Target, a DUF3857 domain-containing protein from Adhaeribacter: MFRQLLHFRSILFILLGLSSGATAQNLTKHDWSVGEVILTDGDTLKGAVSYYFQKELIQVKNANGFIQTFSPVNVTHFRVFNEQRQEFQTFRPFRYAPNPEEPTFKTPAFFEVVTEGKYTLIKRSCYVIRNLDPVPAYATHGQYYESYSVTRKKSDLNSYQLARLNAYFLYTPENKLIPLRHPKKNLEDLYQDKSVPMKAFIRQRNLSYKNPVALTRVVQYFNHL

Starting design, a 63-residue minibinder: SKEEERQELRQQIQITIEIRDKLEEQIAEAKGEGNDKATSINTDKRDIAQKLLNALEKKLKNV

Folding the sequences together gives this model.
Amino acid sequence: MFRQLLHFRSILFILLGLSSGATAQNLTKHDWSVGEVILTDGDTLKGAVSYYFQKELIQVKNANGFIQTFSPVNVTHFRVFNEQRQEFQTFRPFRYAPNPEEPTFKTPAFFEVVTEGKYTLIKRSCYVIRNLDPVPAYATHGQYYESYSVTRKKSDLNSYQLARLNAYFLYTPENKLIPLRHPKKNLEDLYQDKSVPMKAFIRQRNLSYKNPVALTRVVQYFNHL
Amino acid sequence: SKEEERQELRQQIQITIEIRDKLEEQIAEAKGEGNDKATSINTDKRDIAQKLLNALEKKLKNV
Repeated sequence: MFRQLLHFRSILFILLGLSSGATAQNLTKHDWSVGEVILTDGDTLKGAVSYYFQKELIQVKNANGFIQTFSPVNVTHFRVFNEQRQEFQTFRPFRYAPNPEEPTFKTPAFFEVVTEGKYTLIKRSCYVIRNLDPVPAYATHGQYYESYSVTRKKSDLNSYQLARLNAYFLYTPENKLIPLRHPKKNLEDLYQDKSVPMKAFIRQRNLSYKNPVALTRVVQYFNHL
Repeated sequence: SKEEERQELRQQIQITIEIRDKLEEQIAEAKGEGNDKATSINTDKRDIAQKLLNALEKKLKNV
């Protein structure tokens, strides 16, 4: 009888401690109360999931409080319940080249599955350092920054700031990972005989390849054709 | 609040350290492959990370 009341009070203290504003938001990890991790050996683990996305590690805490840590090489995929959206999010590991200048240097990472089909749209979020100095417009195509600024905001020609980058990729039926650095060109190269209906759909709906929601709709429609 | 600002800065410092450390790993890998272009690019990025880290630490001291 006391155990349920003490557990409830302990949970409330933890939540109140987090909400009391020592850190209103954790920038280094994502937490979900409900998750499922499928390991490469076929085992399924259920519990709370923490994803440390700068380190590419997940932790799974089971009902007994036992914590296990995994890297992308140990995981087939994991699913977590997003309480705000009331839906599951799926993460899959892929090997990718973080630097275009080093295409042979690939590292494993978790990617969120945005929409699944013949071509699967995936994304990876990470922190990068943004230079506030002007850059040519062609150098910024295909980069989806969130508006969060974590550094000084006054005008300064050599100011750098942390920014959260959402990078998008297509996973193809040939098991290739195509970075969408130039989403319009990258996708138009795939349309082939579907180019006319794709362009009509995009025009009719006034969709922009520069908008991630529109990009998702474009890929979903492409998969339907 | 000032304590919330300090905590946010500590997290930004930790993230910037992790970015710098990852760049140091990439520099070592690029050097091991003999890839001078990637070595130079990653070194420049690592130096920028260090500059941001220094600025964040100064800002934390002044909060």

All structures and binding outcomes here are computed predictions rather than measurements.

## Mutant 1

Q: What happens with three binder edits, Q to R at position 11, N to D at position 42 and K to I at position 59?

A: The mutant scores far below the starting design, which remains the working design. Binder Q11 originally rests on target L27 and hydrogen-bonds to its backbone, while binder N42 hydrogen-bonds to target N99 and E102. An aspartate might repel that glutamate, but the mutant cannot be placed reliably, so the cause is uncertain.

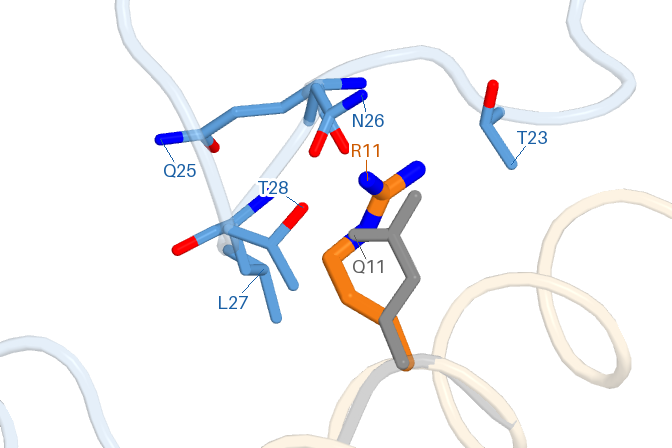
Q (gray) to R (orange) at position 11, overlaid on the earlier pose, with target N26, L27 and T28 (blue). Here and below, any dashes link polar atoms that lie close in one sampled model; the text counts only contacts that most of the models share.

## Mutant 2

Q: How does the binder fare with E to D at position 29 and A to L at position 49?

A: Predicted binding is greatly reduced, and no dependable pose emerges. Binder E29, in the first helix, normally lies against target F105, and binder A49, in the second, grazes target I129. Aspartate may be too short to cover the ring, or leucine too large for its space.

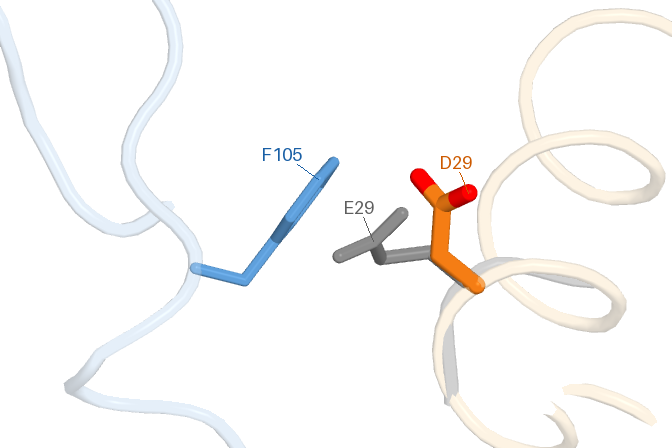
E to D at position 29, overlaid on the earlier pose beside target F105.

## Mutant 3

Q: What follows from Q to N at position 11 with K to M at position 59?

A: The result is a predicted loss. The shorter binder N11 hydrogen-bonds to target T28 instead of the L27 backbone, and binder M59 finds no lasting partner. The binder shifts, gaining contact with target L132 but separating its Q12 from target V150 and its I41 from target E101, apparently a poor exchange.

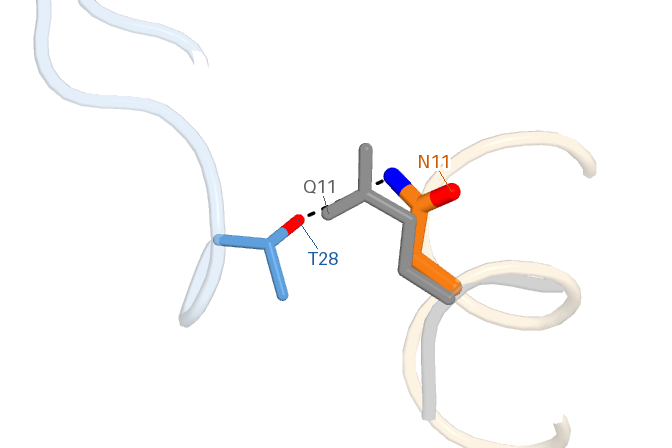
Q to N at position 11 beside target T28, with the old binder overlaid on the new pose.

## Mutant 4

Q: What is the effect of I to V at position 19 and A to R at position 38?

A: Predicted affinity decreases sharply. Binder V19 still meets target Y127 and I129, and binder R38 adds a salt bridge to target E102. However, the pose moves, and binder Q11 and Q12 lose their hydrogen bonds to the target backbone. Either the smaller valine or the larger arginine could drive that movement.

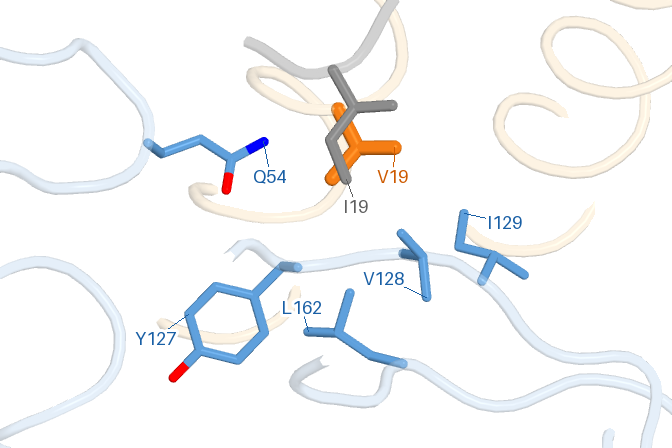
I to V at position 19, with target Y127, V128 and I129.

## Mutant 5

Q: How do E to R at position 33 and K to Q at position 59 affect the prediction?

A: Predicted binding is improved, and this becomes the working design. Binder E33 sits near the like-charged target E102, whereas arginine forms a salt bridge there and leans on target F105. Binder position 59 merely trades a faint contact with target R152 for one with T151. Relieving repulsion plausibly outweighs the hydrogen bonds lost by binder Q12 and N42, though neither edit is tested alone.

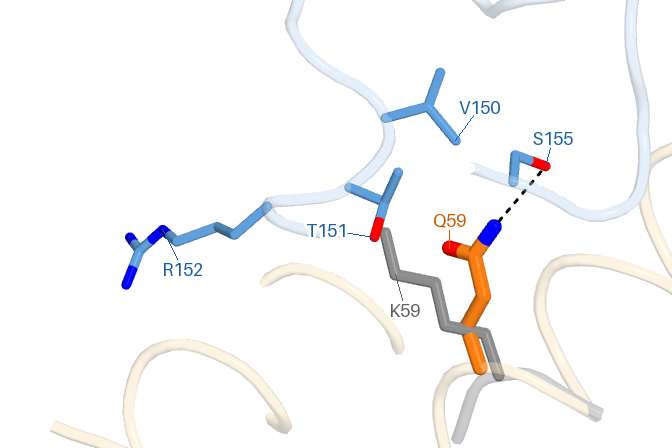
K to Q at position 59, with target V150, T151 and R152.

## Mutant 6

Q: What comes of E to D at position 24 and Q to Y at position 26?

A: Predicted binding is essentially unchanged, and neither edit is kept. Binder position 24 has no steady contact in either form. Binder Y26 lies against target P98 and N99, where glutamine only brushes P98. Aromatic rings often suit proline, but the added contact brings no clear net benefit here.

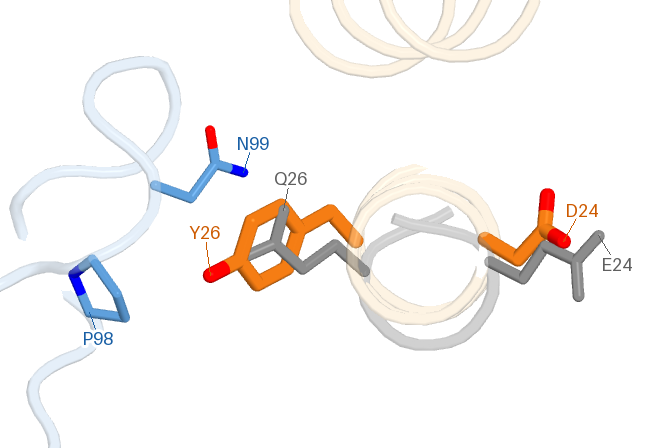
Q to Y at position 26 and E to D at position 24, with target P98 and N99.

## Mutant 7

Q: Where do Q to M at position 12 and A to S at position 55 leave the binder?

A: It scores about level with the working design, which stays. Binder M12 keeps glutamine's contact with target L162 and also reaches V150, while binder S55 gives up a marginal contact with target L157. A long, flexible nonpolar side chain therefore seems acceptable at position 12.

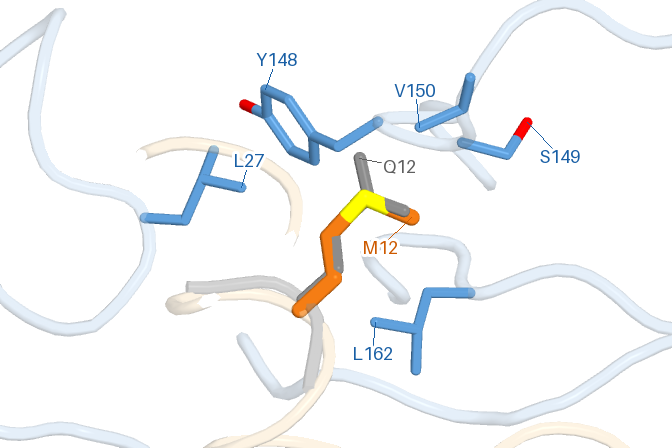
Q to M at position 12, with target Y148, V150 and L162.

## Mutant 8

Q: What about Q to V at position 12, R to F at position 33 and A to L at position 55?

A: Together they are predicted to impair binding severely, leaving no trustworthy pose. Phenylalanine cannot retain binder R33's salt bridge to target E102. Short, branched valine may fit poorly against target L162, and leucine may crowd target L157, but these effects cannot be separated.

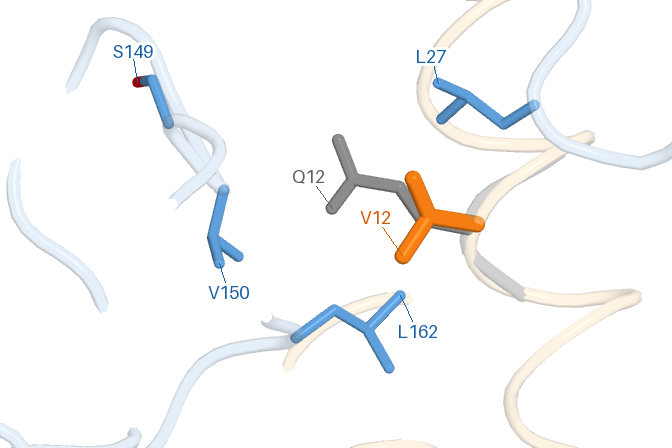
Q to V at position 12, overlaid on the earlier pose with target V150 and L162.

## Mutant 9

Q: What happens with Q to Y at position 26, E to I at position 29 and R to E at position 33?

A: This is a large predicted gain, and all three edits enter the working design. In a shifted pose, binder Y26 settles against target P98, F105 and T107. Binder I29 also meets F105, where glutamate had ceased to make steady contact. Binder E18 gains a hydrogen bond to target T28, and binder Q12 reaches target Y148.

Position 33 loses its salt bridge, which is evidently dispensable here. Since tyrosine brings no clear benefit in mutant 6, it may need isoleucine beside it to cover the nonpolar patch around target F105, although the reversal at 33 could also contribute.

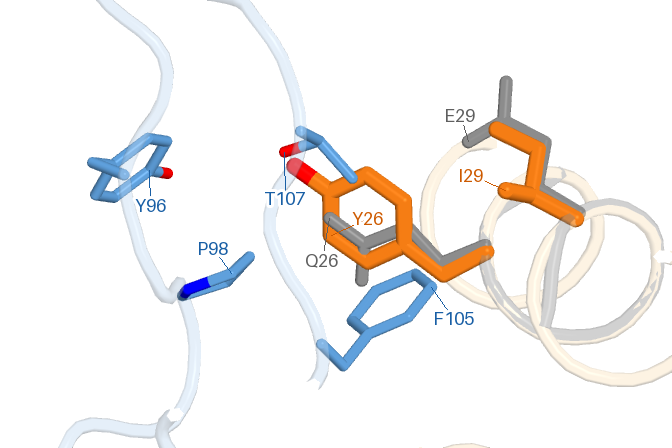
Q to Y at position 26 and E to I at position 29, with target P98, F105 and T107 and the old binder overlaid on the new pose.

## Mutant 10

Q: How does the binder respond to Q to N at position 11, E to D at position 24 and Q to M at position 59?

A: Predicted affinity holds about steady, and the edits are dropped. Binder N11 stays on target L27, binder D24 remains unengaged, and binder position 59 switches from target T151 to K153. The same N11 and M59 give a predicted loss in mutant 3. They may cost less now because binder Q11 has already lost its hydrogen bond to the target backbone.

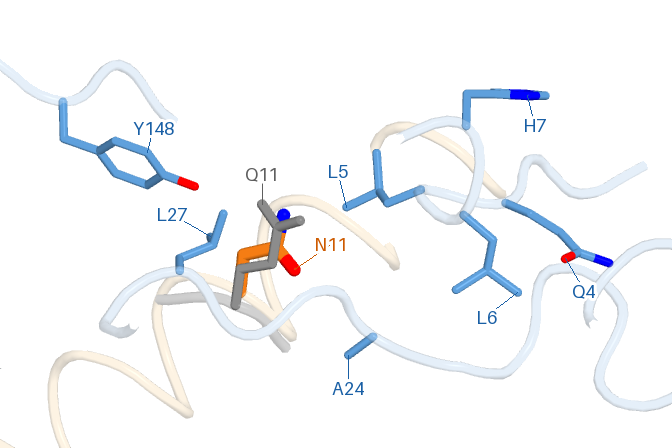
Q to N at position 11, with target A24, L27 and Y148.

## Mutant 11

Q: What results from Q to M at position 7 and A to L at position 30?

A: The mutant scores far below the working design. Binder position 7 makes no lasting contact either way. Binder A30 fits against target F105, but leucine loses that contact and only skims target E102. The pose shifts, parting binder E18 from target T28 and binder Q12 from target Y148. Excess bulk at position 30 is the likelier cause.

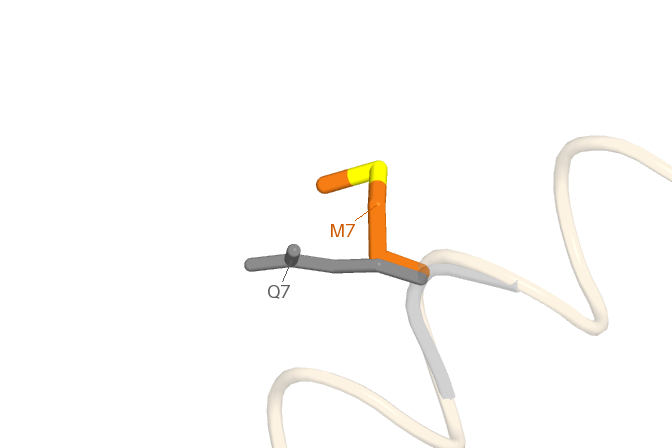
Q to M at position 7, with the old binder overlaid on the new pose and no target residue near enough to draw.

## Mutant 12

Q: What do E to D at position 8 and E to Q at position 18 do?

A: They produce a large predicted loss. Binder position 8 has only glancing contacts in both forms. Binder Q18 stays against target Q54 but lacks glutamate's hydrogen bond to target T28, perhaps because a neutral amide is a weaker acceptor. As the binder moves, its K22 loses a hydrogen bond to the backbone of target K55, and its Y26 leaves target T107.

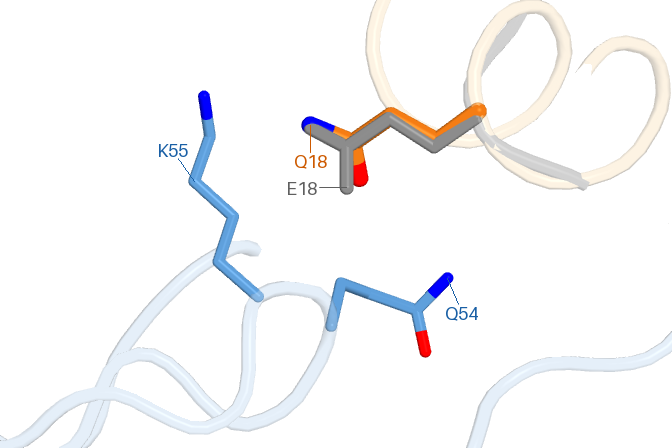
E to Q at position 18, with target Q54 and K55 and the old binder overlaid on the new pose.

## Mutant 13

Q: How does a mutant with I to V at position 41 and K to R at position 51 compare?

A: There is no clear predicted change, so the working design stands. Binder V41 touches target N99 and E102 just as isoleucine does, suggesting that the extra carbon is unnecessary. Binder R51 only just reaches target Y160.

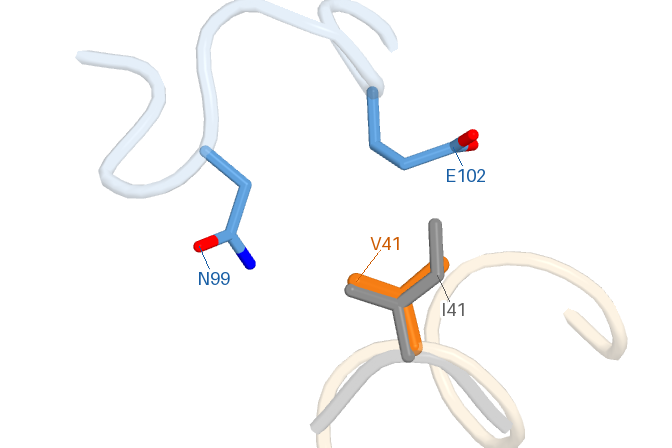
I to V at position 41, with target N99 and E102.

## Mutant 14

Q: What is predicted for I to Y at position 15 with A to M at position 38?

A: Predicted affinity decreases steeply, and the binder's placement becomes uncertain. Binder I15 nestles among target L27, T28, Y127, Y148 and L162, a largely hydrophobic pocket that may be too tight for tyrosine. Binder A38 lies against target F105, where methionine may likewise lack room.

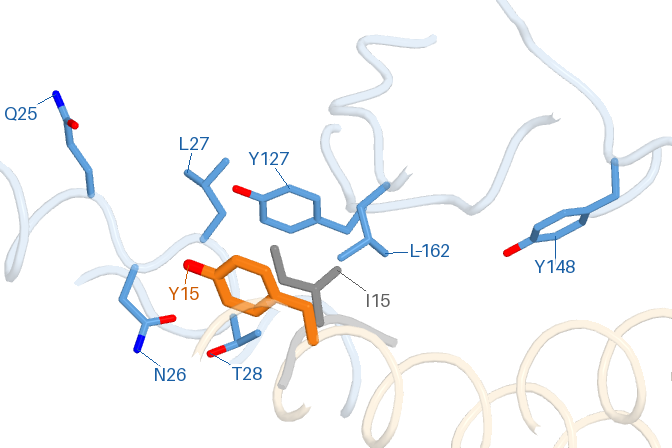
I to Y at position 15, with target L27, T28, Y127, Y148 and L162.

## Mutant 15

Q: What follows from L to F at position 9, I to L at position 15 and I to T at position 29?

A: Predicted binding is reduced. Binder L15 gains target Q54 but loses T28 and Y148, and binder E18 no longer hydrogen-bonds to target T28. Binder T29 still meets target F105, though with less nonpolar surface, while binder F9 hardly engages. Altered shape at 15 or added polarity at 29 could explain the result.

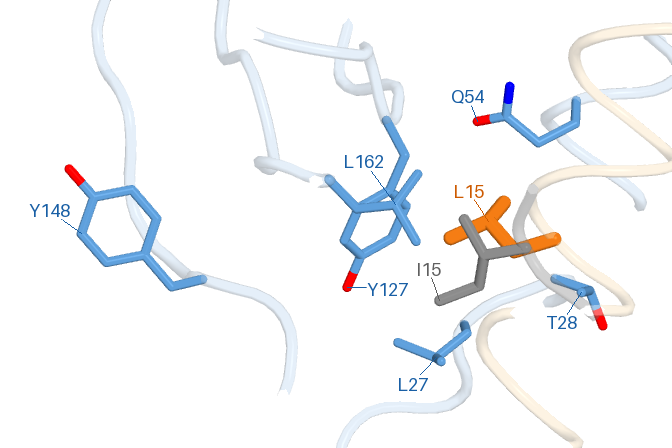
I to L at position 15, with target L27, T28, Q54, Y127, Y148 and L162.

## Mutant 16

Q: How does the binder fare with T to Q at position 16, I to V at position 41 and L to M at position 56?

A: It scores far below the working design and has no reliable pose. Valine is tolerated in mutant 13, so suspicion falls on the other edits. Binder T16 borders target I129 and L162, where a longer polar side chain may intrude, and methionine may disturb binder L56's fit against target V150.

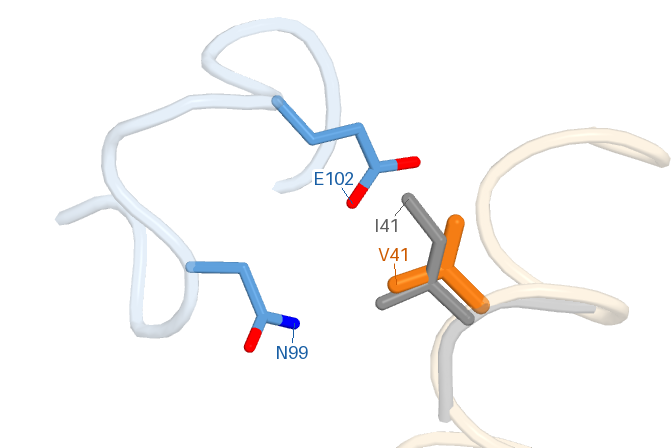
I to V at position 41, overlaid on the earlier pose with target N99 and E102.

## Mutant 17

Q: What is the effect of Q to N at position 7, Q to I at position 14 and I to L at position 29?

A: Predicted binding is about the same, and the edits are not adopted. Binder positions 7 and 14 have no steady target partners before or after. Binder L29 preserves the contact with target F105, suggesting that either aliphatic side chain suits the ring.

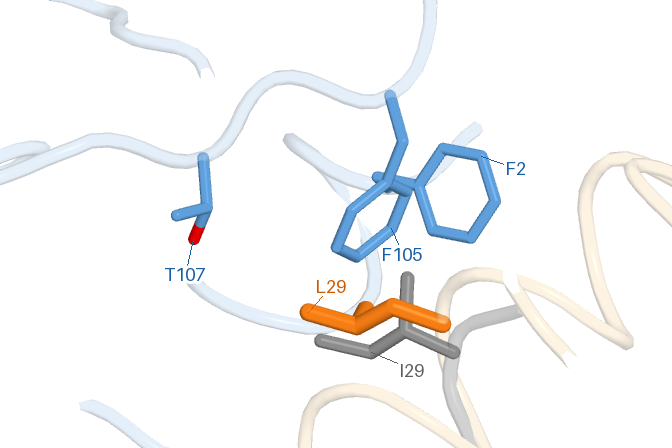
I to L at position 29, with target F105 and T107.

## The final design

The best design is mutant 9, which scores far above the start and has a confidently predicted interface. It carries Q to Y at position 26, E to I at position 29 and K to Q at position 59.

Final sequence: SKEEERQELRQQIQITIEIRDKLEEYIAIAKGEGNDKATSINTDKRDIAQKLLNALEKQLKNV

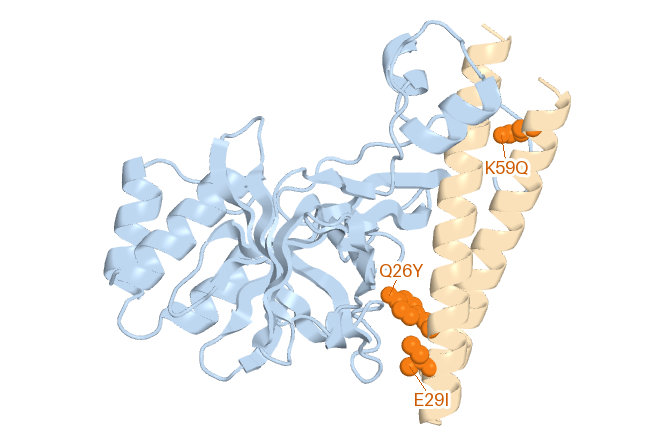
The final complex, with the target pale blue, the binder pale orange and side chains that differ from the start as orange spheres.

The predictions favor a binder that covers two nonpolar patches. At one, binder I15, I19 and L52 share a surface that includes target Y127, I129 and L162, with isoleucine the best-supported choice at 15 and 19. At the other, around target F105, they favor tyrosine at binder position 26 together with isoleucine or leucine at 29, and small alanines at 30 and 38.

Polar contacts border these patches: binder E18 hydrogen-bonds to target T28, binder Q12 and K22 to the target backbone, and binder N42 and K45 to target N99. Methionine appears tolerated at 12, as does valine at 41.

Because the edits come in groups, the cautions are inferences. The predictions favor keeping glutamate at 18 and avoiding extra bulk at 15, 16, 30, 38 and 49, short polar side chains at 29, and new contacts that pull the first helix away from its existing partners.